The surface this nanobody covers is a largely helical patch where charged side chains mingle with hydrophobic ones. It belongs to Rv1514c, an uncharacterized glycosyltransferase from Mycobacterium tuberculosis.

Target sequence: MTSAPTVSVITISFNDLDGLQRTVKSVRAQRYRGRIEHIVIDGGSGDDVVAYLSGCEPGFAYWQSEPDGGRYDAMNQGIAHASGDLLWFLHSADRFSGPDVVAQAVEALSGKGPVSELWGFGMDRLVGLDRVRGPIPFSLRKFLAGKQVVPHQASFFGSSLVAKIGGYDLDFGIAADQEFILRAALVCEPVTIRCVLCEFDTTGVGSHREPSAVFGDLRRMGDLHRRYPFGGRRISHAYLRGREFYAYNSRFWENVFTRMSK

Starting nanobody: EVQLQASGGGLVQAGGSLRLSCAASRSPISPKIMGWYRQAPGKQRELVASITFFGDTEYPDSVKGRFAISRDNAENTVYLQMNSLKPEDTAVYYCNTKTYSGRDFWGQGTQVTVSS

Predicted starting complex, target first:
Amino acid sequence: MTSAPTVSVITISFNDLDGLQRTVKSVRAQRYRGRIEHIVIDGGSGDDVVAYLSGCEPGFAYWQSEPDGGRYDAMNQGIAHASGDLLWFLHSADRFSGPDVVAQAVEALSGKGPVSELWGFGMDRLVGLDRVRGPIPFSLRKFLAGKQVVPHQASFFGSSLVAKIGGYDLDFGIAADQEFILRAALVCEPVTIRCVLCEFDTTGVGSHREPSAVFGDLRRMGDLHRRYPFGGRRISHAYLRGREFYAYNSRFWENVFTRMSK
Amino acid sequence: EVQLQASGGGLVQAGGSLRLSCAASRSPISPKIMGWYRQAPGKQRELVASITFFGDTEYPDSVKGRFAISRDNAENTVYLQMNSLKPEDTAVYYCNTKTYSGRDFWGQGTQVTVSS
Repeated sequence: MTSAPTVSVITISFNDLDGLQRTVKSVRAQRYRGRIEHIVIDGGSGDDVVAYLSGCEPGFAYWQSEPDGGRYDAMNQGIAHASGDLLWFLHSADRFSGPDVVAQAVEALSGKGPVSELWGFGMDRLVGLDRVRGPIPFSLRKFLAGKQVVPHQASFFGSSLVAKIGGYDLDFGIAADQEFILRAALVCEPVTIRCVLCEFDTTGVGSHREPSAVFGDLRRMGDLHRRYPFGGRRISHAYLRGREFYAYNSRFWENVFTRMSK
Repeated sequence: EVQLQASGGGLVQAGGSLRLSCAASRSPISPKIMGWYRQAPGKQRELVASITFFGDTEYPDSVKGRFAISRDNAENTVYLQMNSLKPEDTAVYYCNTKTYSGRDFWGQGTQVTVSS
């Protein structure tokens, strides 16, 4: 019997001590027979966060508090300190939905190959919106077409897979998580779990994203990797522009943009 | 900011081969498209080869079958193997990468001269 995989939970934090404490509590409540490495990358929140992190018992596998280049820069710094077989990004104010989430994810990967070469996702609950997300079954075509958004906080990535695809590309800004997921999907199909794995805190400050920004990111993401949902660039771009036009005339997209800006 | 440093140019007889390389520095691993362009005196810069992060390639007909682009993502390096060189391949060769917005970022050129 091989030993249970080590799971590195990477938490970024900025000026949210209460949210950070909730996240840490949910990680420490996990019932998992393997090792959990908890890594905290705080963006320089000040003395109260430093006192909290330095005083935690047991301590973190790694923590830091210093200015960074934003959320995705902090996530890349967290990757650099992770030594587990599986990486899981769970940020301040978000939490695992229960004590068996990590064990469920590892079990779902069992028998499908080396854990470090795989990835997967489950569902998240949008706390403030009383809504659950999880595009199961996953479809790369629907993802490229903007019909599926994979919940990043309910996703887990093998360490060898991450090394192969690289970290988050800061050039994408807010869409960098979905571009990272696209790269993982281009290596292998995700293992999916039809269960809520995390509670996503939607109470933070959000901004309304214009349809042109959302669908522009999808077009540029497809161009970057030369991957198109409908056979070619022209047809796929025309489809995405059509969706952009429709979204400007729809109250549905006002609600989606508010949620997606977090 | 990414810096692109190209090498491998020079003088070669027709029918010969050269291998160009271009390393990206000062940047974390980036999923950007990388490629090679060339410009002969009095002519417009033209695509020679491009390659995506996952290895999908594009070549114009003028070099297809003679040139091969490859990349090493761990080293942030792109290569151009040029075989069966012809005098009309004489040009300054530029490596490039594209930003997320689609703007090109260029390295310094390297001269390739093919004598008859």

All structures and outcomes here are computed predictions, and none is a laboratory measurement. Residues are numbered sequentially along each chain, with no antibody numbering scheme. Each round mutates the running best, initially the starting nanobody, and is judged against it.

Q: Does the F54->L variant gain or lose predicted affinity relative to the running best?

A: It loses a great deal. The binder's F54, in CDR2, lies against target R183, L186, V187 and H225, whereas the leucine variant has no reliable bound structure. Leucine is still hydrophobic, so this patch probably needs the broad, flat face of a ring.

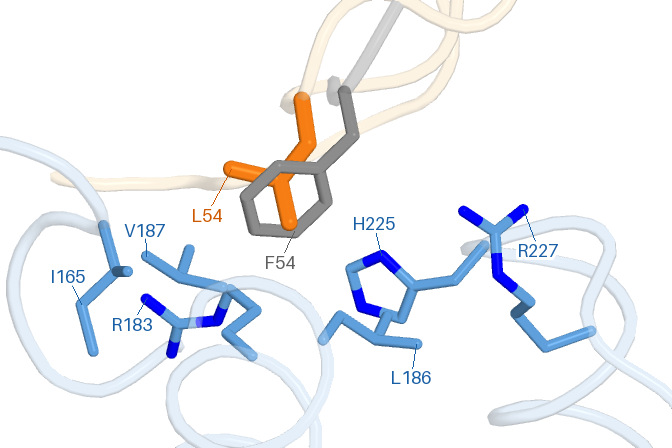
F54->L beside target R183, L186, V187 and H225, with the old side chain gray, the new one orange and target residues blue. Only one of the repeated predictions is pictured each time, with dashes for its possible hydrogen bonds; the discussion ignores those that don't recur across predictions.

Q: Does D56->P bring about stronger predicted binding?

A: No, predicted binding weakens. The binder's D56, in CDR2, forms a salt bridge with target R227, which proline trades for packing against H225 and R226. The nanobody shifts: its I29 and S30 reach target A163, while its P31 leaves D169 and R183 and its I33 leaves L224. The new contacts apparently fail to repay those losses.

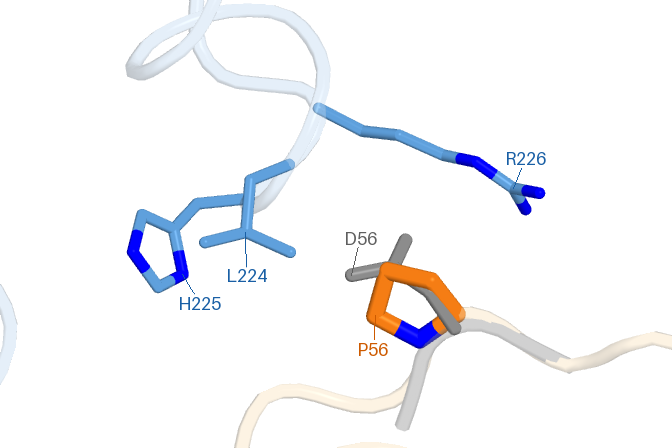
D56->P near target L224, H225 and R226, with the old binder laid onto the new pose.

Q: What is the predicted binding consequence of T52->S?

A: Decline, and a steep one. The binder's T52, in CDR2, rests against target R226, and with serine the complex cannot be modelled with confidence. Serine keeps the hydroxyl but lacks the methyl group, suggesting that the branched, nonpolar part of threonine matters here.

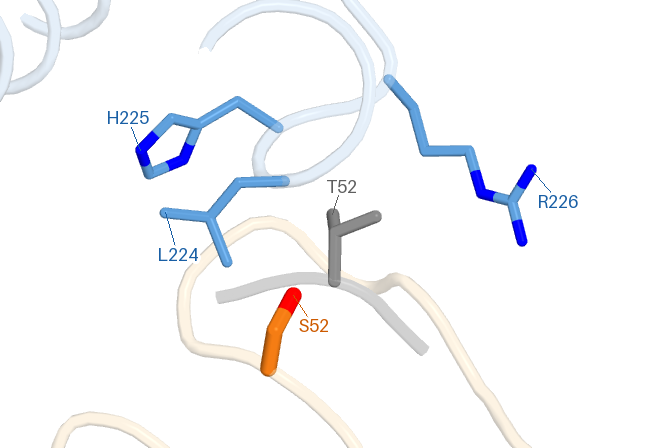
T52->S beside target L224, H225 and R226.

Q: Would S50->Y count as an affinity-maturing change?

A: No, it severely erodes predicted affinity. The binder's S50, in CDR2, hydrogen-bonds to target R226, but the tyrosine variant finds no dependable placement. Tyrosine carries its hydroxyl at the far end of a large ring, which probably overshoots the arginine and crowds the site.

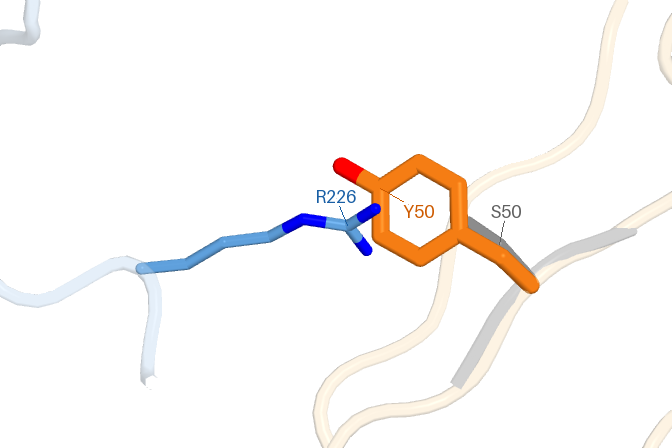
S50->Y near target R226, with the variant laid onto the earlier design's pose.

Q: Would you expect S50->T to help this binder engage the target?

A: Yes, it is predicted to help. Threonine preserves the hydrogen bond to target R226, and the binder's E58 now packs against that arginine too. The hydroxyl stays close to the backbone, and the added methyl may steady the local arrangement without tyrosine's bulk. S50->T joins the running best.

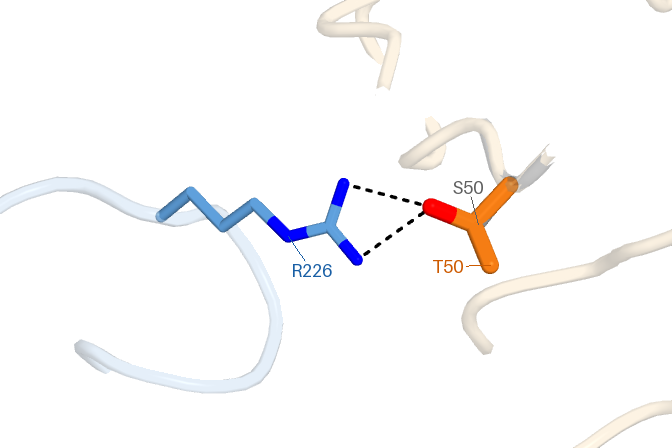
S50->T beside target R226.

Q: How would you characterise the impact of P31->G on the bound state?

A: The modelled bound state is strongly destabilised. The binder's P31, in CDR1, nestles against target D169, E179 and R183, and glycine leaves no trustworthy pose. Proline offers both a compact packing surface and a restrained backbone, and losing either could account for the result.

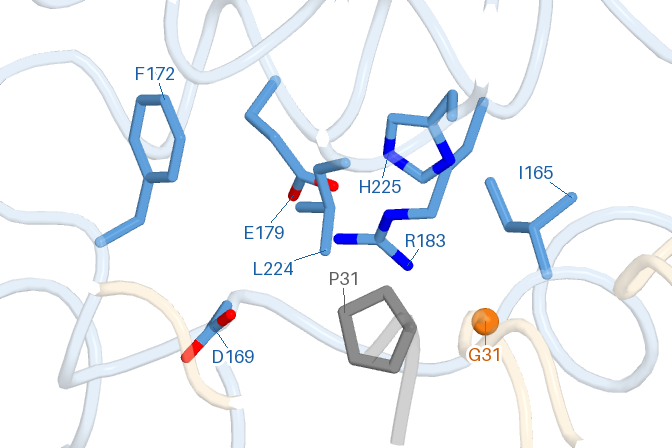
P31->G among target D169, F172, E179, R183 and L224.

Q: Does I33->Y raise or lower predicted affinity?

A: It lowers it sharply. The binder's I33, in CDR1, makes a hydrophobic contact with target L224, while the tyrosine variant cannot be placed reliably. A long aromatic side chain with a polar tip may simply not fit where isoleucine meets leucine.

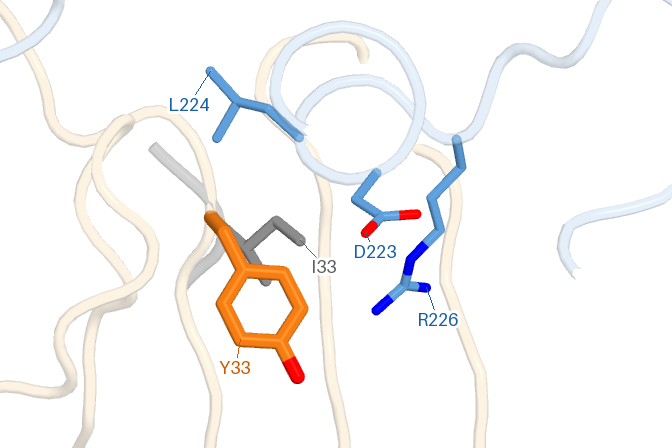
I33->Y near target D223, L224 and R226.

Q: Is binding predicted to be stronger with D56->Y?

A: No, it is predicted to be much weaker. In the running best, the binder's D56 has a backbone hydrogen bond with target R226 as well as its salt bridge to R227. Tyrosine yields no convincing complex. Like proline, it removes a negative charge from beside these arginines, and its size may add to the cost.

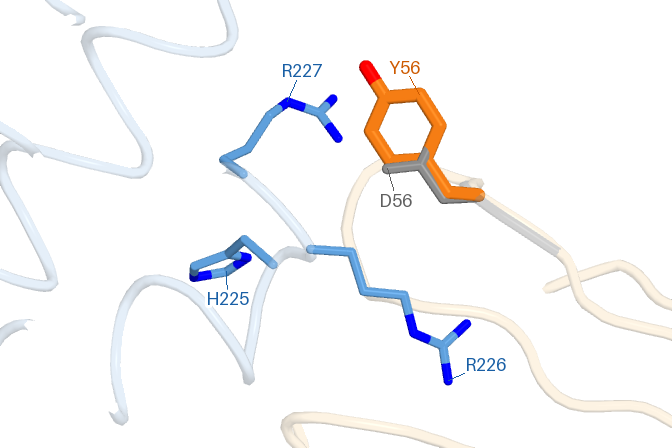
D56->Y near target H225, R226 and R227, with the variant laid onto the earlier design's pose.

Q: What verdict describes the predicted effect of I29->V, T52->G and Y100->E together?

A: Collapse. Beforehand, the binder's I29 in CDR1 touches target G166, and its T52 touches R226. Its Y100, in CDR3, lies against target D171, F172 and R220 and hydrogen-bonds to D217 and R220. Afterwards there is no credible pose. Glycine removes the branch that serine also lacks, and glutamate brings negative charge near target aspartates, but the round cannot apportion blame.

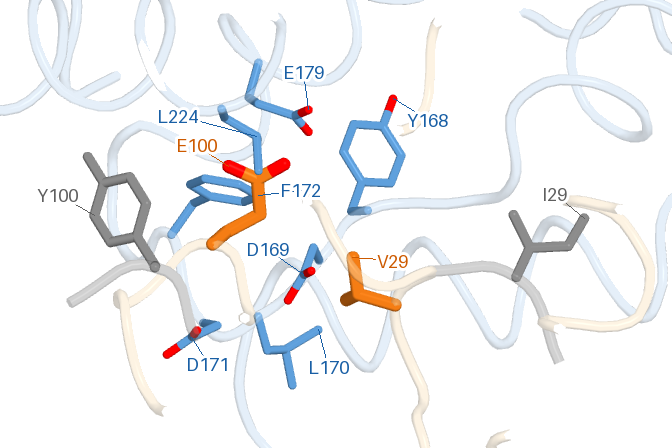
Y100->E and I29->V near target D169, D171, F172 and L224, with the variant laid onto the earlier design's pose.

Q: Would S30->G be considered an affinity-maturing mutation?

A: Yes, it improves predicted affinity. Neither serine nor glycine at this CDR1 position holds a steady contact with the target, and the binder's Y100 actually stops packing against target R220. The contacts do not explain the gain, though glycine may let the loop bend more comfortably. S30->G is carried forward alongside S50->T.

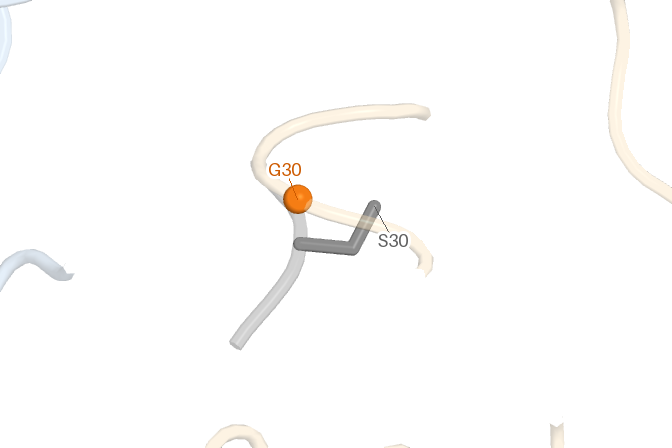
S30->G, with no target residue close enough to be drawn.

Q: Should P31->H help the nanobody engage its target?

A: No, it is predicted to hinder engagement badly. The binder's P31 now sits against target D169, E179, R183 and L224. Histidine adds a hydrogen bond to D169 and still touches R183, but loses E179 and L224. The binder's K32 also stops packing against target D171, and its D56 loses the backbone bond to R226. With both smaller and larger replacements faring poorly, proline's particular shape seems important.

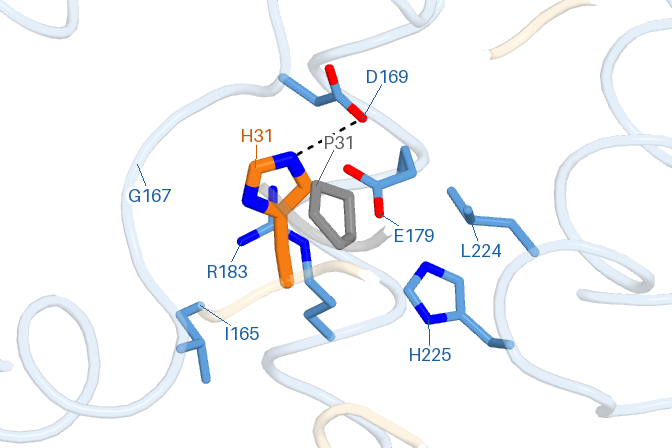
P31->H among target D169, E179, R183 and L224.

Q: What does I29->V do to the bound state?

A: The modelled bound state is essentially unaltered. The binder's I29 only grazes target D169, and valine does the same, so trimming this peripheral side chain appears to cost little. That hints that the other mutations drove the earlier collapse involving I29->V. The running best keeps isoleucine.

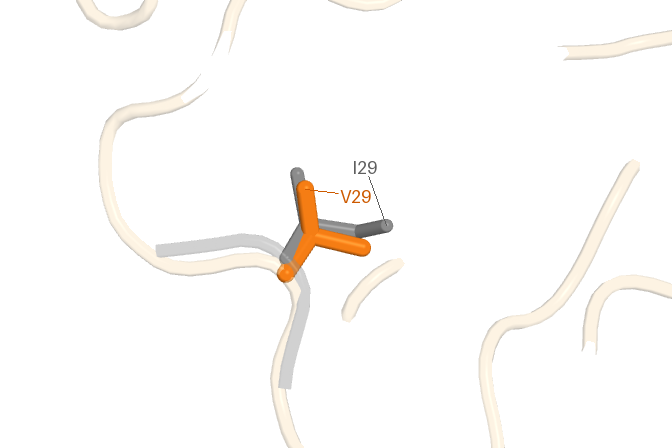
I29->V, with no target residue close enough to be drawn.

Q: Does the Y100->G variant gain or lose predicted affinity?

A: Neither, to any clear degree. The binder's Y100 currently hydrogen-bonds to target D169 and lies against D169, D171, F172 and L224. Glycine replaces these contacts with a backbone hydrogen bond to target R220. The binder's K32 loses its salt bridges to D169 and D171, while its I29 gains target N76 and G167 and its P31 gains H225. The rearrangement may offset the losses, so tyrosine looks dispensable, but the mutation is not kept.

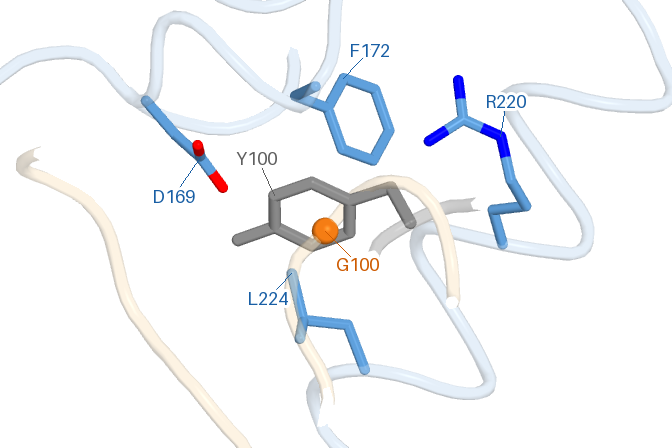
Y100->G near target D169, F172, R220 and L224, with the old binder laid onto the new pose.

Q: Do I29->F, I33->V and D56->S together bring about stronger binding?

A: No, predicted binding weakens greatly. The binder's F29 reaches target L170, but the shorter V33 no longer holds L224, and S56 loses the links to R226 and R227. The nanobody shifts, and its P31 slips off target E179 and L224. Central contacts seem to be exchanged for a peripheral one, although no single mutation can be blamed.

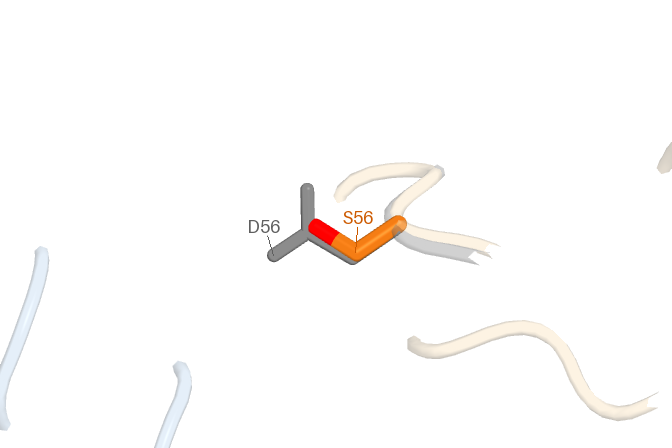
D56->S, with the old binder laid onto the new pose and no target residue close enough to be drawn.

Q: What follows for predicted binding from P31->T, D56->S and Y100->E?

A: Decline, on a large scale. No dependable complex remains. The binder gives up the proline that fits against target E179 and R183 and the aspartate that pairs with R227, while placing glutamate where tyrosine meets the acidic D169 and D171. Each is a plausible liability, but their effects cannot be separated here.

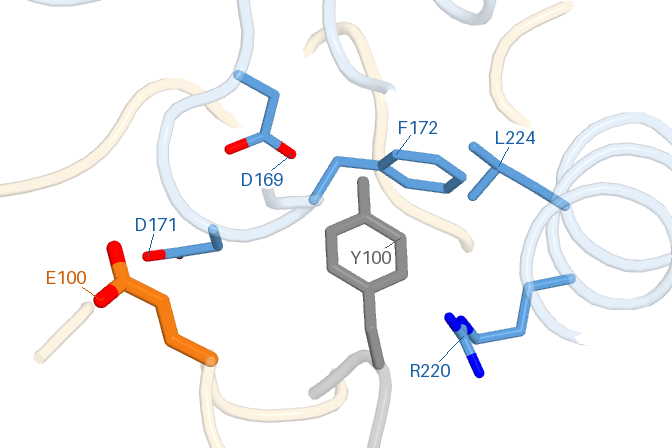
Y100->E near target D169, D171, F172 and R220, with the variant laid onto the earlier design's pose.

Q: Would T52->I, E58->D and Y100->W together be considered affinity-maturing?

A: Yes, predicted affinity rises, and this variant becomes the running best. The binder's I52 keeps threonine's branching and its contact with target R226, and also reaches H225. In CDR2, the shorter D58 only brushes R226, giving up glutamate's salt bridge, but the binder's D56 now pairs with that arginine.

The binder's W100 leaves target D169 and L224 and spreads across D171, F172, A175, D217, R220 and M221, with a hydrogen bond to D217 and a backbone hydrogen bond to D171. The binder's P31 and K32 both gain target F172, though P31 loses L224. Broader packing by tryptophan and isoleucine is a reasonable explanation, but none of these mutations is tested alone.

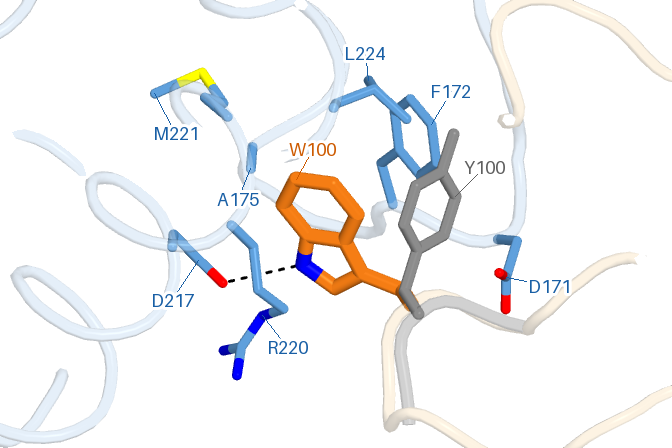
Y100->W among target D171, F172, A175, D217, R220 and M221.

The best design overall carries S30->G, S50->T, T52->I, E58->D and Y100->W. It is predicted to bind far better than the starting nanobody, and its interface is modelled with confidence.

Final nanobody: EVQLQASGGGLVQAGGSLRLSCAASRSPIGPKIMGWYRQAPGKQRELVATIIFFGDTDYPDSVKGRFAISRDNAENTVYLQMNSLKPEDTAVYYCNTKTWSGRDFWGQGTQVTVSS

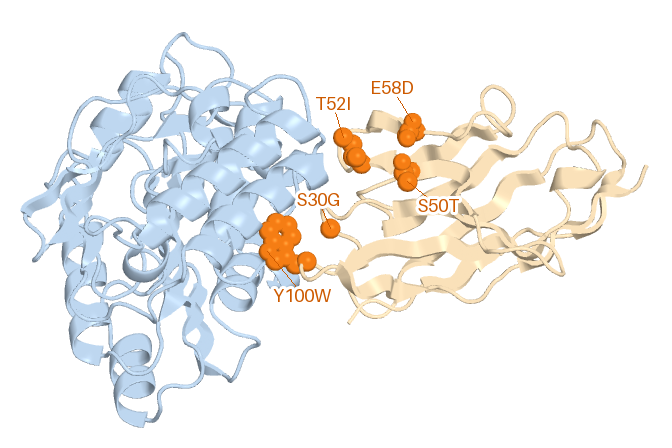
The whole final complex, with the target pale blue, the binder pale orange and the side chains that differ from the start as orange spheres.

For this target, the predictions favor an aromatic ring at binder position 54 against target R183, L186, V187 and H225, next to the binder's F53, which meets I165 and R183 and is never varied. Around target R226 they favor a short hydroxyl side chain at binder position 50, preferably threonine, a branched one at 52, and aspartate at 56.

In CDR1 they favor proline at 31 and isoleucine at 33, the latter against target L224. Glycine is preferred at 30, while position 29 accepts valine. The binder's K32, also never varied, complements target D169 and D171. Tryptophan at 100 covers target F172, A175 and M221 in the best design, although glycine's neutral result shows that a ring there is not essential in the models.

The predictions argue against tyrosine at binder positions 33 and 50, shrinking 52 or 54, replacing P31, and removing the charge at 56. Glutamate at 100, facing the target's aspartates, is also suspect, though it appears only alongside other mutations.